Q: What are the target and the binder we start from?

A: The target is an ABM domain-containing protein from Porticoccaceae, and the binder is a nanobody. Residues are numbered sequentially along each chain. All structures and binding outcomes discussed here are computed predictions, with nothing measured.

Target: MIIRLFKAKIHPGKLNSWEEKVEKFSIPWLKEQEGLLEYYPGKPLSDQSRVYSMLSLWESIEVLKKAVGEDWEQVVLLEDEASLVEEASVEHFEFFGAPPAWLDSEA
Starting binder: QVQLVESGGGLVQAGGSLRLSCAASGFTISTYWVYWYRQAPGKEREWVAAINSDGSSTRYADSVKGRFTISRDNAKNTVYLQMNSLKPEDTAVYYCNVVYGPGFGGGREYWGQGTQVTVSA

In silico complex, binder last:
Amino acid sequence: MIIRLFKAKIHPGKLNSWEEKVEKFSIPWLKEQEGLLEYYPGKPLSDQSRVYSMLSLWESIEVLKKAVGEDWEQVVLLEDEASLVEEASVEHFEFFGAPPAWLDSEA
Amino acid sequence: QVQLVESGGGLVQAGGSLRLSCAASGFTISTYWVYWYRQAPGKEREWVAAINSDGSSTRYADSVKGRFTISRDNAKNTVYLQMNSLKPEDTAVYYCNVVYGPGFGGGREYWGQGTQVTVSA
Repeated sequence: MIIRLFKAKIHPGKLNSWEEKVEKFSIPWLKEQEGLLEYYPGKPLSDQSRVYSMLSLWESIEVLKKAVGEDWEQVVLLEDEASLVEEASVEHFEFFGAPPAWLDSEA
Repeated sequence: QVQLVESGGGLVQAGGSLRLSCAASGFTISTYWVYWYRQAPGKEREWVAAINSDGSSTRYADSVKGRFTISRDNAKNTVYLQMNSLKPEDTAVYYCNVVYGPGFGGGREYWGQGTQVTVSA
């Protein structure tokens, strides 16, 4: 299982636009993907931070590449995202340890 | 060469109908979600309609619900926007946008060049 952590610092005055894009465009697309196990959109605890996140759990690297592209290790911003985002990063981790009990109930 | 080409725009009287087409070449549209946007003079581009890859899910902006219908024919590599009961407020350049991926640092998209729709009173 692969963990993908996306973080983006959003331009001042664009936070509502970012949240709208996530809720109306990004999440609906994610919900239809085979091999997406879980997703956790995060917004900043403080307005001063302006950093949003998307933490997602994927069955495999192959499934992740199908969803985000062959350049999966690089940040590739779509046009509307590029206009909202001051800076962004992606990081990937192998899930290690025992599977959570809630994940077993869905398998 | 990758292209999206909108067609079917024109001048129509209020209450009339138009059917827009968005034809893809150089790539297969069937795995992409397709969005229609419009931009009126002096206004920001606004979302109008969306259709998922197999056409099982459609969504519409409140301003066009019940009047516009998005559809796709993946065998023809084309998406359509049927616009009925047109109003002068629908006057805009209409764009198709195709998207594969969630964003969040990943995905692929293409934009068409747009087609003009003008609705006269």

Q: How does the starting design sit on the target?

A: Mostly through CDR3, with help from CDR1 and CDR2. In CDR3, binder F104 lies among target F6, W18, V22, S26, L30 and M54, while its backbone hydrogen-bonds to R4 and E81. Nearby, G105 and G106 pair backbone to backbone with target V76, and G107 does so with V68. Y100 covers W29, K66 and A67. In CDR1, W33 rests against P28, W29 and E32 on a target helix. In CDR2, N52 hydrogen-bonds to E32 and R59 to the backbone of K24. At the end of CDR3, E109 meets L78 and E79. This design is the first incumbent.

Q: The first round edits CDR3 twice, Y100F/G105S. What happens?

A: The pair is predicted to be severely damaging, so the incumbent stays. Y100 starts with a side-chain hydrogen bond to the backbone of K66, and G105 uses its own backbone to reach R4 and V76. With both edits, the model finds no reliable placement for either residue. A side chain at 105 may crowd the strand-like pairing there, but the round cannot say which edit does the harm.

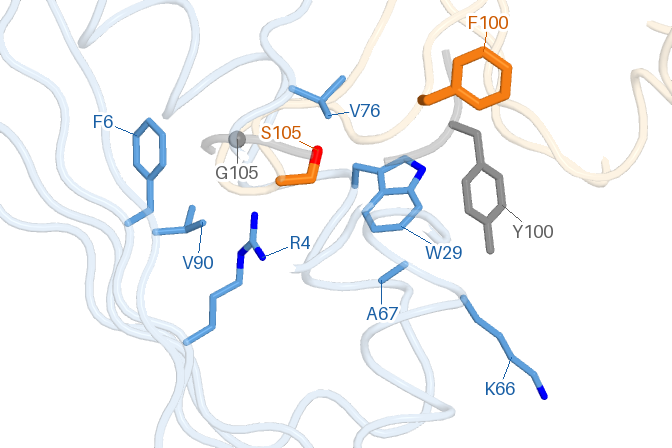
Close-up of Y100F/G105S laid onto the earlier design's pose, with old side chains gray, new ones orange and target residues R4, F6, W29, K66, A67, V76 and V90 blue. In every panel, a dashed line is a polar contact in that particular model; the text follows the consensus of the predictions, so the two can differ.

Q: What if two other CDR3 glycines become acidic, G103D/G106D?

A: Predicted affinity falls sharply, and the incumbent is kept. G103 only grazes target L78 and E81, while G106 pairs with V76 through its backbone. Neither aspartate gets a dependable position in the model. Negative charge close to E81 is a plausible problem, though the two edits are not separated.

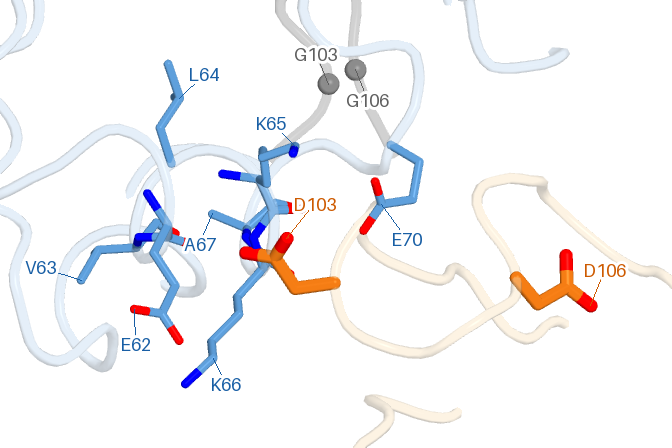
Close-up of G103D/G106D laid onto the earlier design's pose, with target residues E62, V63, L64, K65, K66, A67 and E70.

Q: A smaller step next: G101A, one methyl group in CDR3?

A: It is predicted to bind more weakly, and the incumbent holds. G101 lightly touches W29 and A67 beforehand; the placement of A101 is too uncertain to read. The contacts therefore offer no explanation for the loss.

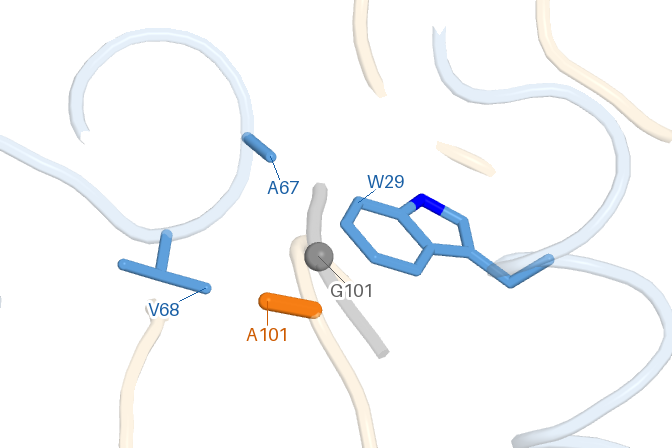
Close-up of G101A, with target residues W29, A67 and V68.

Q: The same alanine returns with a charged neighbor, Y100R/G101A. How does that fare?

A: This pair is predicted to be advantageous and becomes the incumbent. R100 gives up the tyrosine's hydrogen bond to K66 but lies along W29, A67 and V68, and A101 now rests on W29. Around them, P102 gains F25 while losing L30 and V68, F104 trades F6 for R4, and the backbone of G103 hydrogen-bonds to E81. Arginine's long side chain can plausibly cover this surface without the tyrosine's ring. Since G101A alone is unfavorable, the alanine appears to depend on its new neighbor, but Y100R has not been tested by itself.

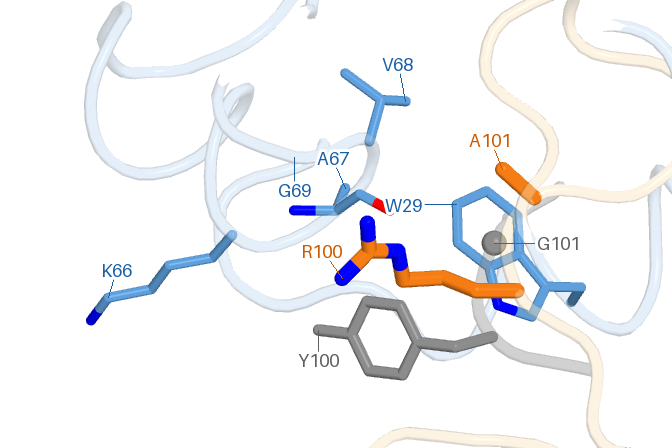
Close-up of Y100R/G101A, with target residues W29, K66, A67, V68 and G69.

Q: With R100 and A101 carried forward, does G106M add useful contact?

A: It adds contact, yet predicted affinity falls and the incumbent remains. G106 merely brushes R4, V68 and V76, whereas M106 reaches V68, D71 and V76 and pairs with V76 through its backbone. R100 loses its contact with A67. The gains do not explain the result; one possibility is that a large, flexible side chain is costly to fit here.

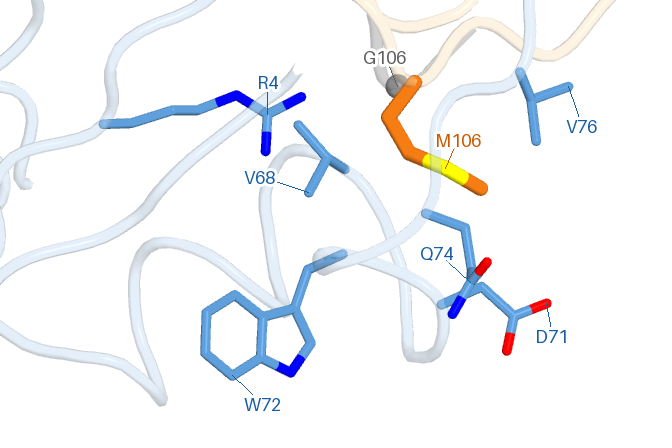
Close-up of G106M, with target residues R4, V68, D71, W72, Q74 and V76.

Q: What about a large aromatic at the end of CDR3, E109W?

A: It is predicted to be highly damaging, so the incumbent is unchanged. E109 touches L78 and hydrogen-bonds to the backbone of E79, despite the like charge of the E79 side chain. W109 instead covers L77 and L78. Elsewhere W33 gains a hydrogen bond to E32 and V99 reaches L78, but these do not rescue the design. The tryptophan may simply be too bulky for this spot.

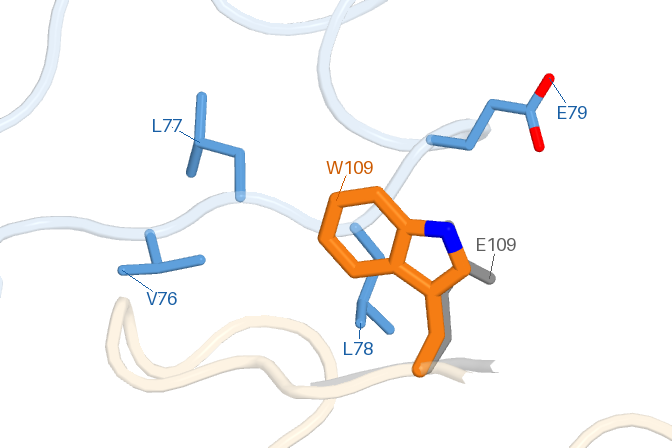
Close-up of E109W, with target residues V76, L77, L78 and E79.

Q: In the middle of the loop, does F104Y benefit from an added hydroxyl?

A: The edit is predicted to be tolerated, with affinity about level, and the incumbent is retained. Y104 keeps the phenylalanine's whole set of neighbors, R4, W29, L30, M54, S56, W58 and V68, along with the backbone hydrogen bond to R4. It adds side-chain hydrogen bonds to S56 and W58, and G103 gains a backbone one to S26. The cost of burying a polar group may offset those gains.

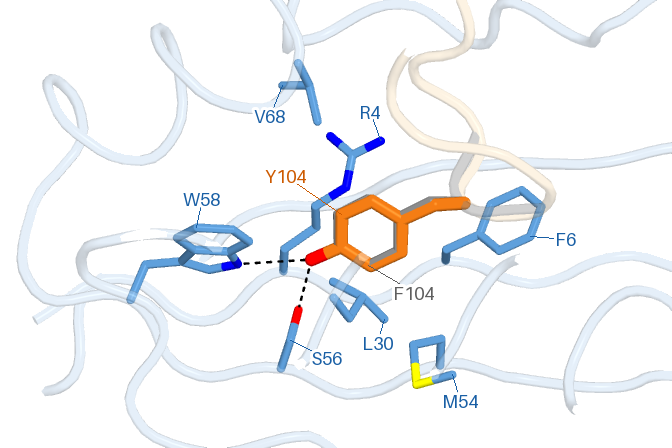
Close-up of F104Y, with target residues R4, F6, L30, M54, S56, W58 and V68.

Q: And W33Q/F104W, which changes CDR1 and CDR3 together?

A: Predicted affinity drops by a large margin, leaving the incumbent in place. Q33 keeps W29 and hydrogen-bonds to E32, but no longer covers P28. W104 holds its backbone bond to R4 and still meets W29, L30 and M54, while losing S56, W58 and V68. R59 picks up P28. Less nonpolar cover at 33 and a larger ring at 104 could both contribute, and the round does not divide the blame.

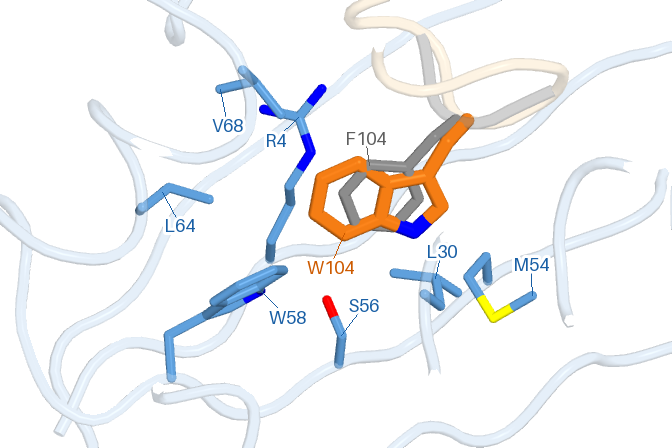
Close-up of F104W, with target residues R4, L30, M54, S56, W58, L64 and V68.

Q: Does R108N, which removes a positive charge from CDR3, matter?

A: Yes, it is predicted to bind more weakly, and the incumbent stands. Both R108 and N108 only skim L78. A101 gains V68, G105 gains a backbone hydrogen bond to R4, and pairing with V76 passes from G107 to G106. Direct contacts do not account for the loss, though a positive charge may suit the acidic stretch E79, D80 and E81.

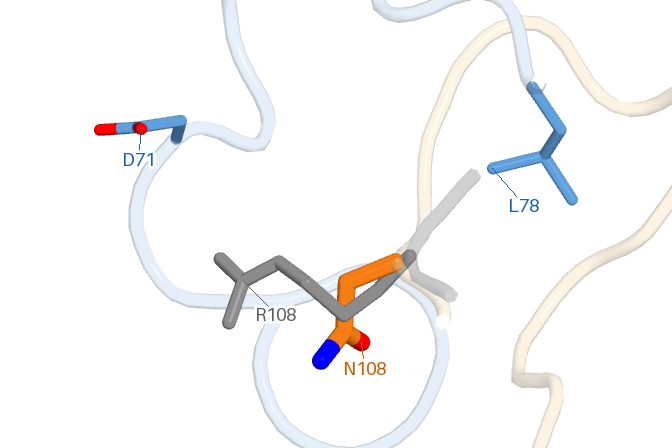
Close-up of R108N, with target residues D71 and L78.

Q: Then W33F/R108E, a smaller aromatic plus a reversed charge?

A: The combination is predicted to be damaging, and the incumbent survives. F33 still lies against P28, W29 and E32, and E108, like the arginine, just grazes L78. R100 gains a hydrogen bond to the backbone of K66 but loses A67; A101 gains V68; G105 bonds to R4, while G107 stops pairing with V76. A negative charge near E79 is a reasonable suspect, but the smaller ring at 33 cannot be cleared.

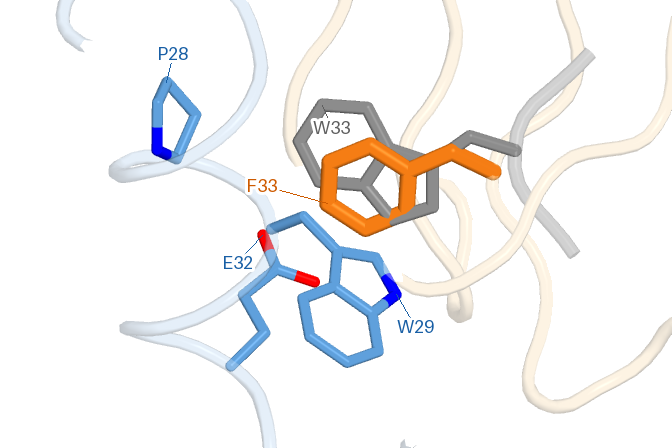
Close-up of W33F, with target residues P28, W29 and E32.

Q: What if tyrosine goes in at two places, F104Y/E109Y?

A: It is predicted to bind more weakly, so the incumbent carries on. Y104 again hydrogen-bonds to S56 and W58 and keeps most of its packing. Y109 touches L78 and E79 but loses the glutamate's hydrogen bond. W33 gains F25 and a bond to E32, and T31 gains a backbone bond to W29; Y35 loses F25, and R59 its bond to K24. Because F104Y alone is roughly neutral, suspicion falls on the bulky Y109, though an interplay between the two is possible.

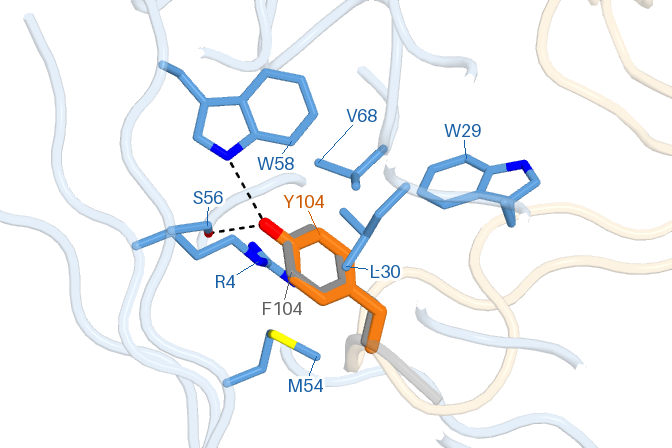
Close-up of F104Y, with target residues R4, W29, L30, M54, S56, W58 and V68.

Q: E109V puts a small nonpolar residue at that position. What is the outcome?

A: Predicted affinity rises, and V109 joins the incumbent. The valine makes no lasting contact with the target, so the glutamate's bond to E79 and its touch on L78 are gone. W33 now reaches F25 and hydrogen-bonds to E32, and Y35 meets L78. In exchange, N52 no longer packs against E32, R59 loses its bond to K24, and R100 loses A67. Removing the like charge beside E79 without adding an aromatic's bulk would fit all the results at 109.

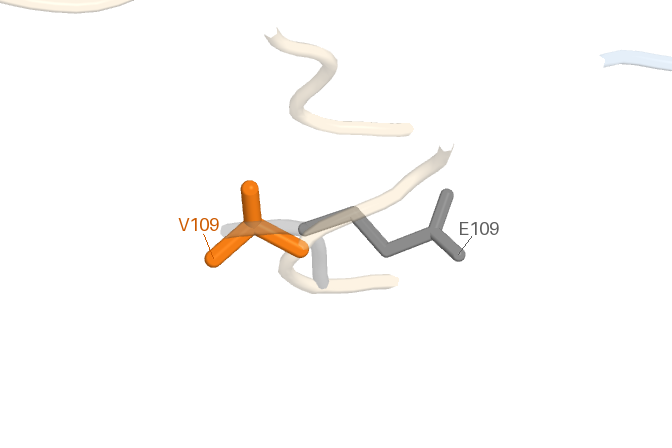
Close-up of E109V with the old binder laid onto the new pose, where no target residue is close enough to be drawn.

Q: On this V109 incumbent, how does S53N/P102M do?

A: It is predicted to be severely damaging, and the incumbent stays put. S53 hydrogen-bonds to E32, while P102 covers F25 and W29 and uses its backbone to bond to S26. The model cannot place N53 or M102 with confidence. Exchanging rigid proline for flexible methionine may unsettle the loop, but the asparagine could equally be involved.

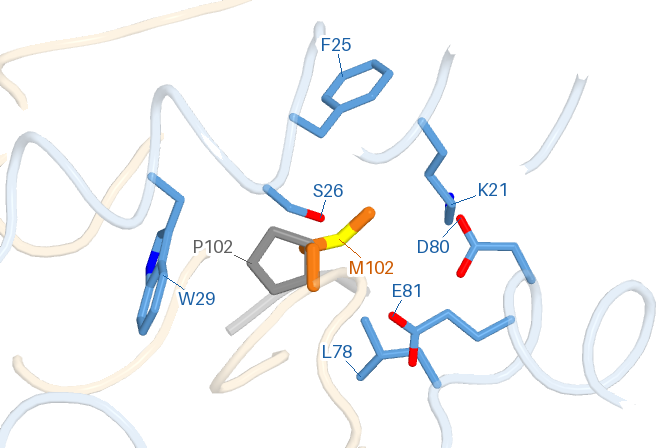
Close-up of P102M, with target residues K21, F25, S26, W29, L78, D80 and E81.

Q: Position 104 again: F104L, which drops the ring?

A: This edit is predicted to be advantageous, and L104 enters the incumbent. The phenylalanine contacts R4, F6, L30, M54, W58 and V68; the leucine settles on S26, W29, L30 and M54, keeping the backbone bond to R4. G106 loses its pairing with V76. A compact, nonpolar side chain seems to suit this mostly greasy pocket, even with fewer neighbors.

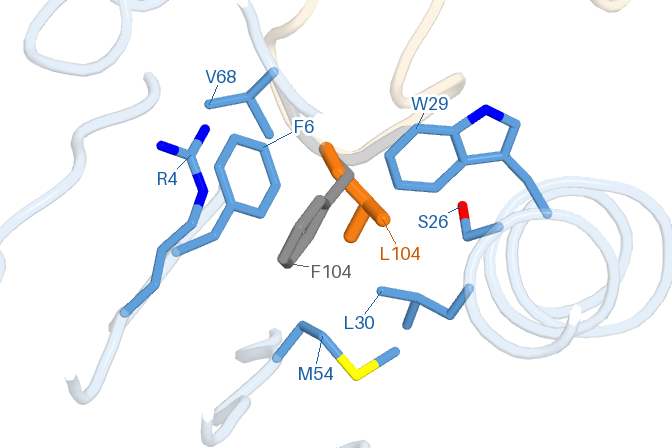
Close-up of F104L, with target residues R4, F6, S26, W29, L30, M54 and V68.

Q: Is size alone enough there? L104N is similar in bulk but polar.

A: Apparently not: predicted affinity falls, and the incumbent keeps L104. N104 preserves the backbone bond to R4 but packs only against L30, losing S26, W29 and M54. A polar amide is probably a poor match for these nonpolar surroundings.

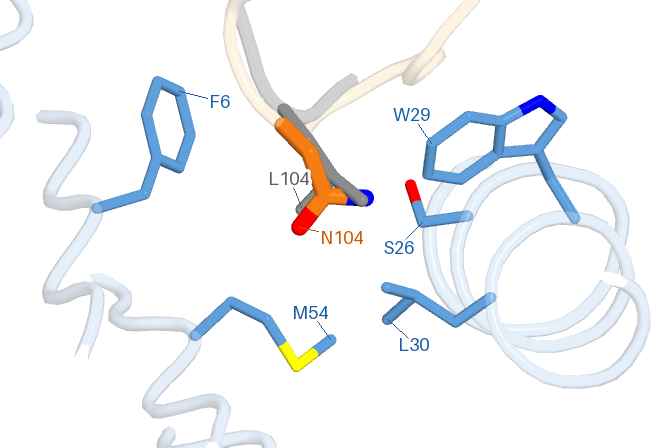
Close-up of L104N, with target residues F6, S26, W29, L30 and M54.

Q: And S53E in CDR2?

A: It is predicted to bind far more weakly, so the incumbent is unchanged. S53 hydrogen-bonds to E32, but E53 has no trustworthy position in the model. A second negative charge facing E32 would plausibly repel it.

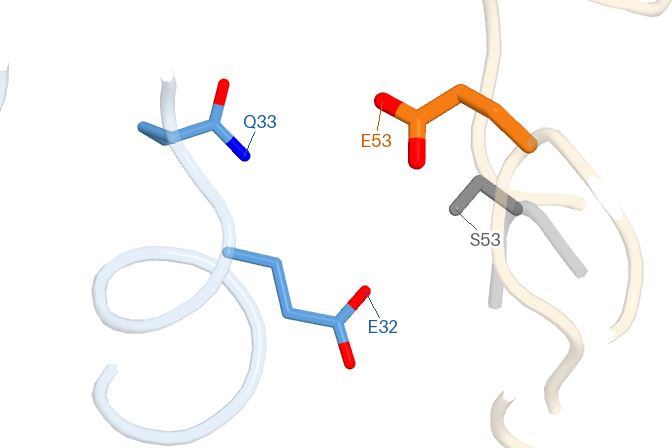
Close-up of S53E, with target residues E32 and Q33.

Q: Which design stands at the end?

A: The incumbent with Y100R, G101A, F104L and E109V, which is predicted to bind far more tightly than the starting design. In its modelled interface, R108 forms a salt bridge with E79, Y37 hydrogen-bonds to D80, and both G105 and G107 pair with V76.

Final binder: QVQLVESGGGLVQAGGSLRLSCAASGFTISTYWVYWYRQAPGKEREWVAAINSDGSSTRYADSVKGRFTISRDNAKNTVYLQMNSLKPEDTAVYYCNVVRAPGLGGGRVYWGQGTQVTVSA

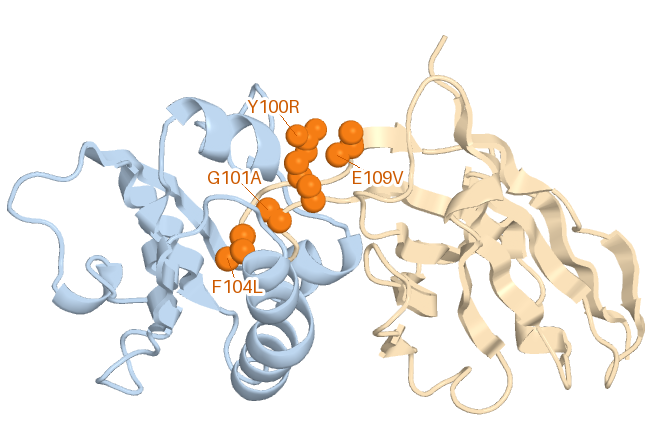
The whole final complex, with the target pale blue, the binder pale orange and the side chains that differ from the start shown as orange spheres.

Q: What does this target want from a binder?

A: The predictions favor a compact, nonpolar side chain at 104, set among S26, W29, L30 and M54: leucine is best, phenylalanine and tyrosine are workable, and asparagine is poor. At 109, small and uncharged wins; tryptophan is harmful and tyrosine suspect. R100 with A101 suits the surface around W29 and V68, but only as a tested pair.

Keep W33 over P28, W29 and E32, and P102 against F25 and W29, although their replacements were tried only alongside other edits. Glycines at 105 to 107 leave room for backbone pairing with V76. Methionine at 106 is unfavorable, while the evidence against S105 and D106 comes from paired edits.

Finally, respect the target's acidic side chains. R108 is favored near E79, and S53 near E32. Avoid adding negative charge at 53; at 103 and 108 the same caution is reasonable, but less certain because those acidic edits came in pairs.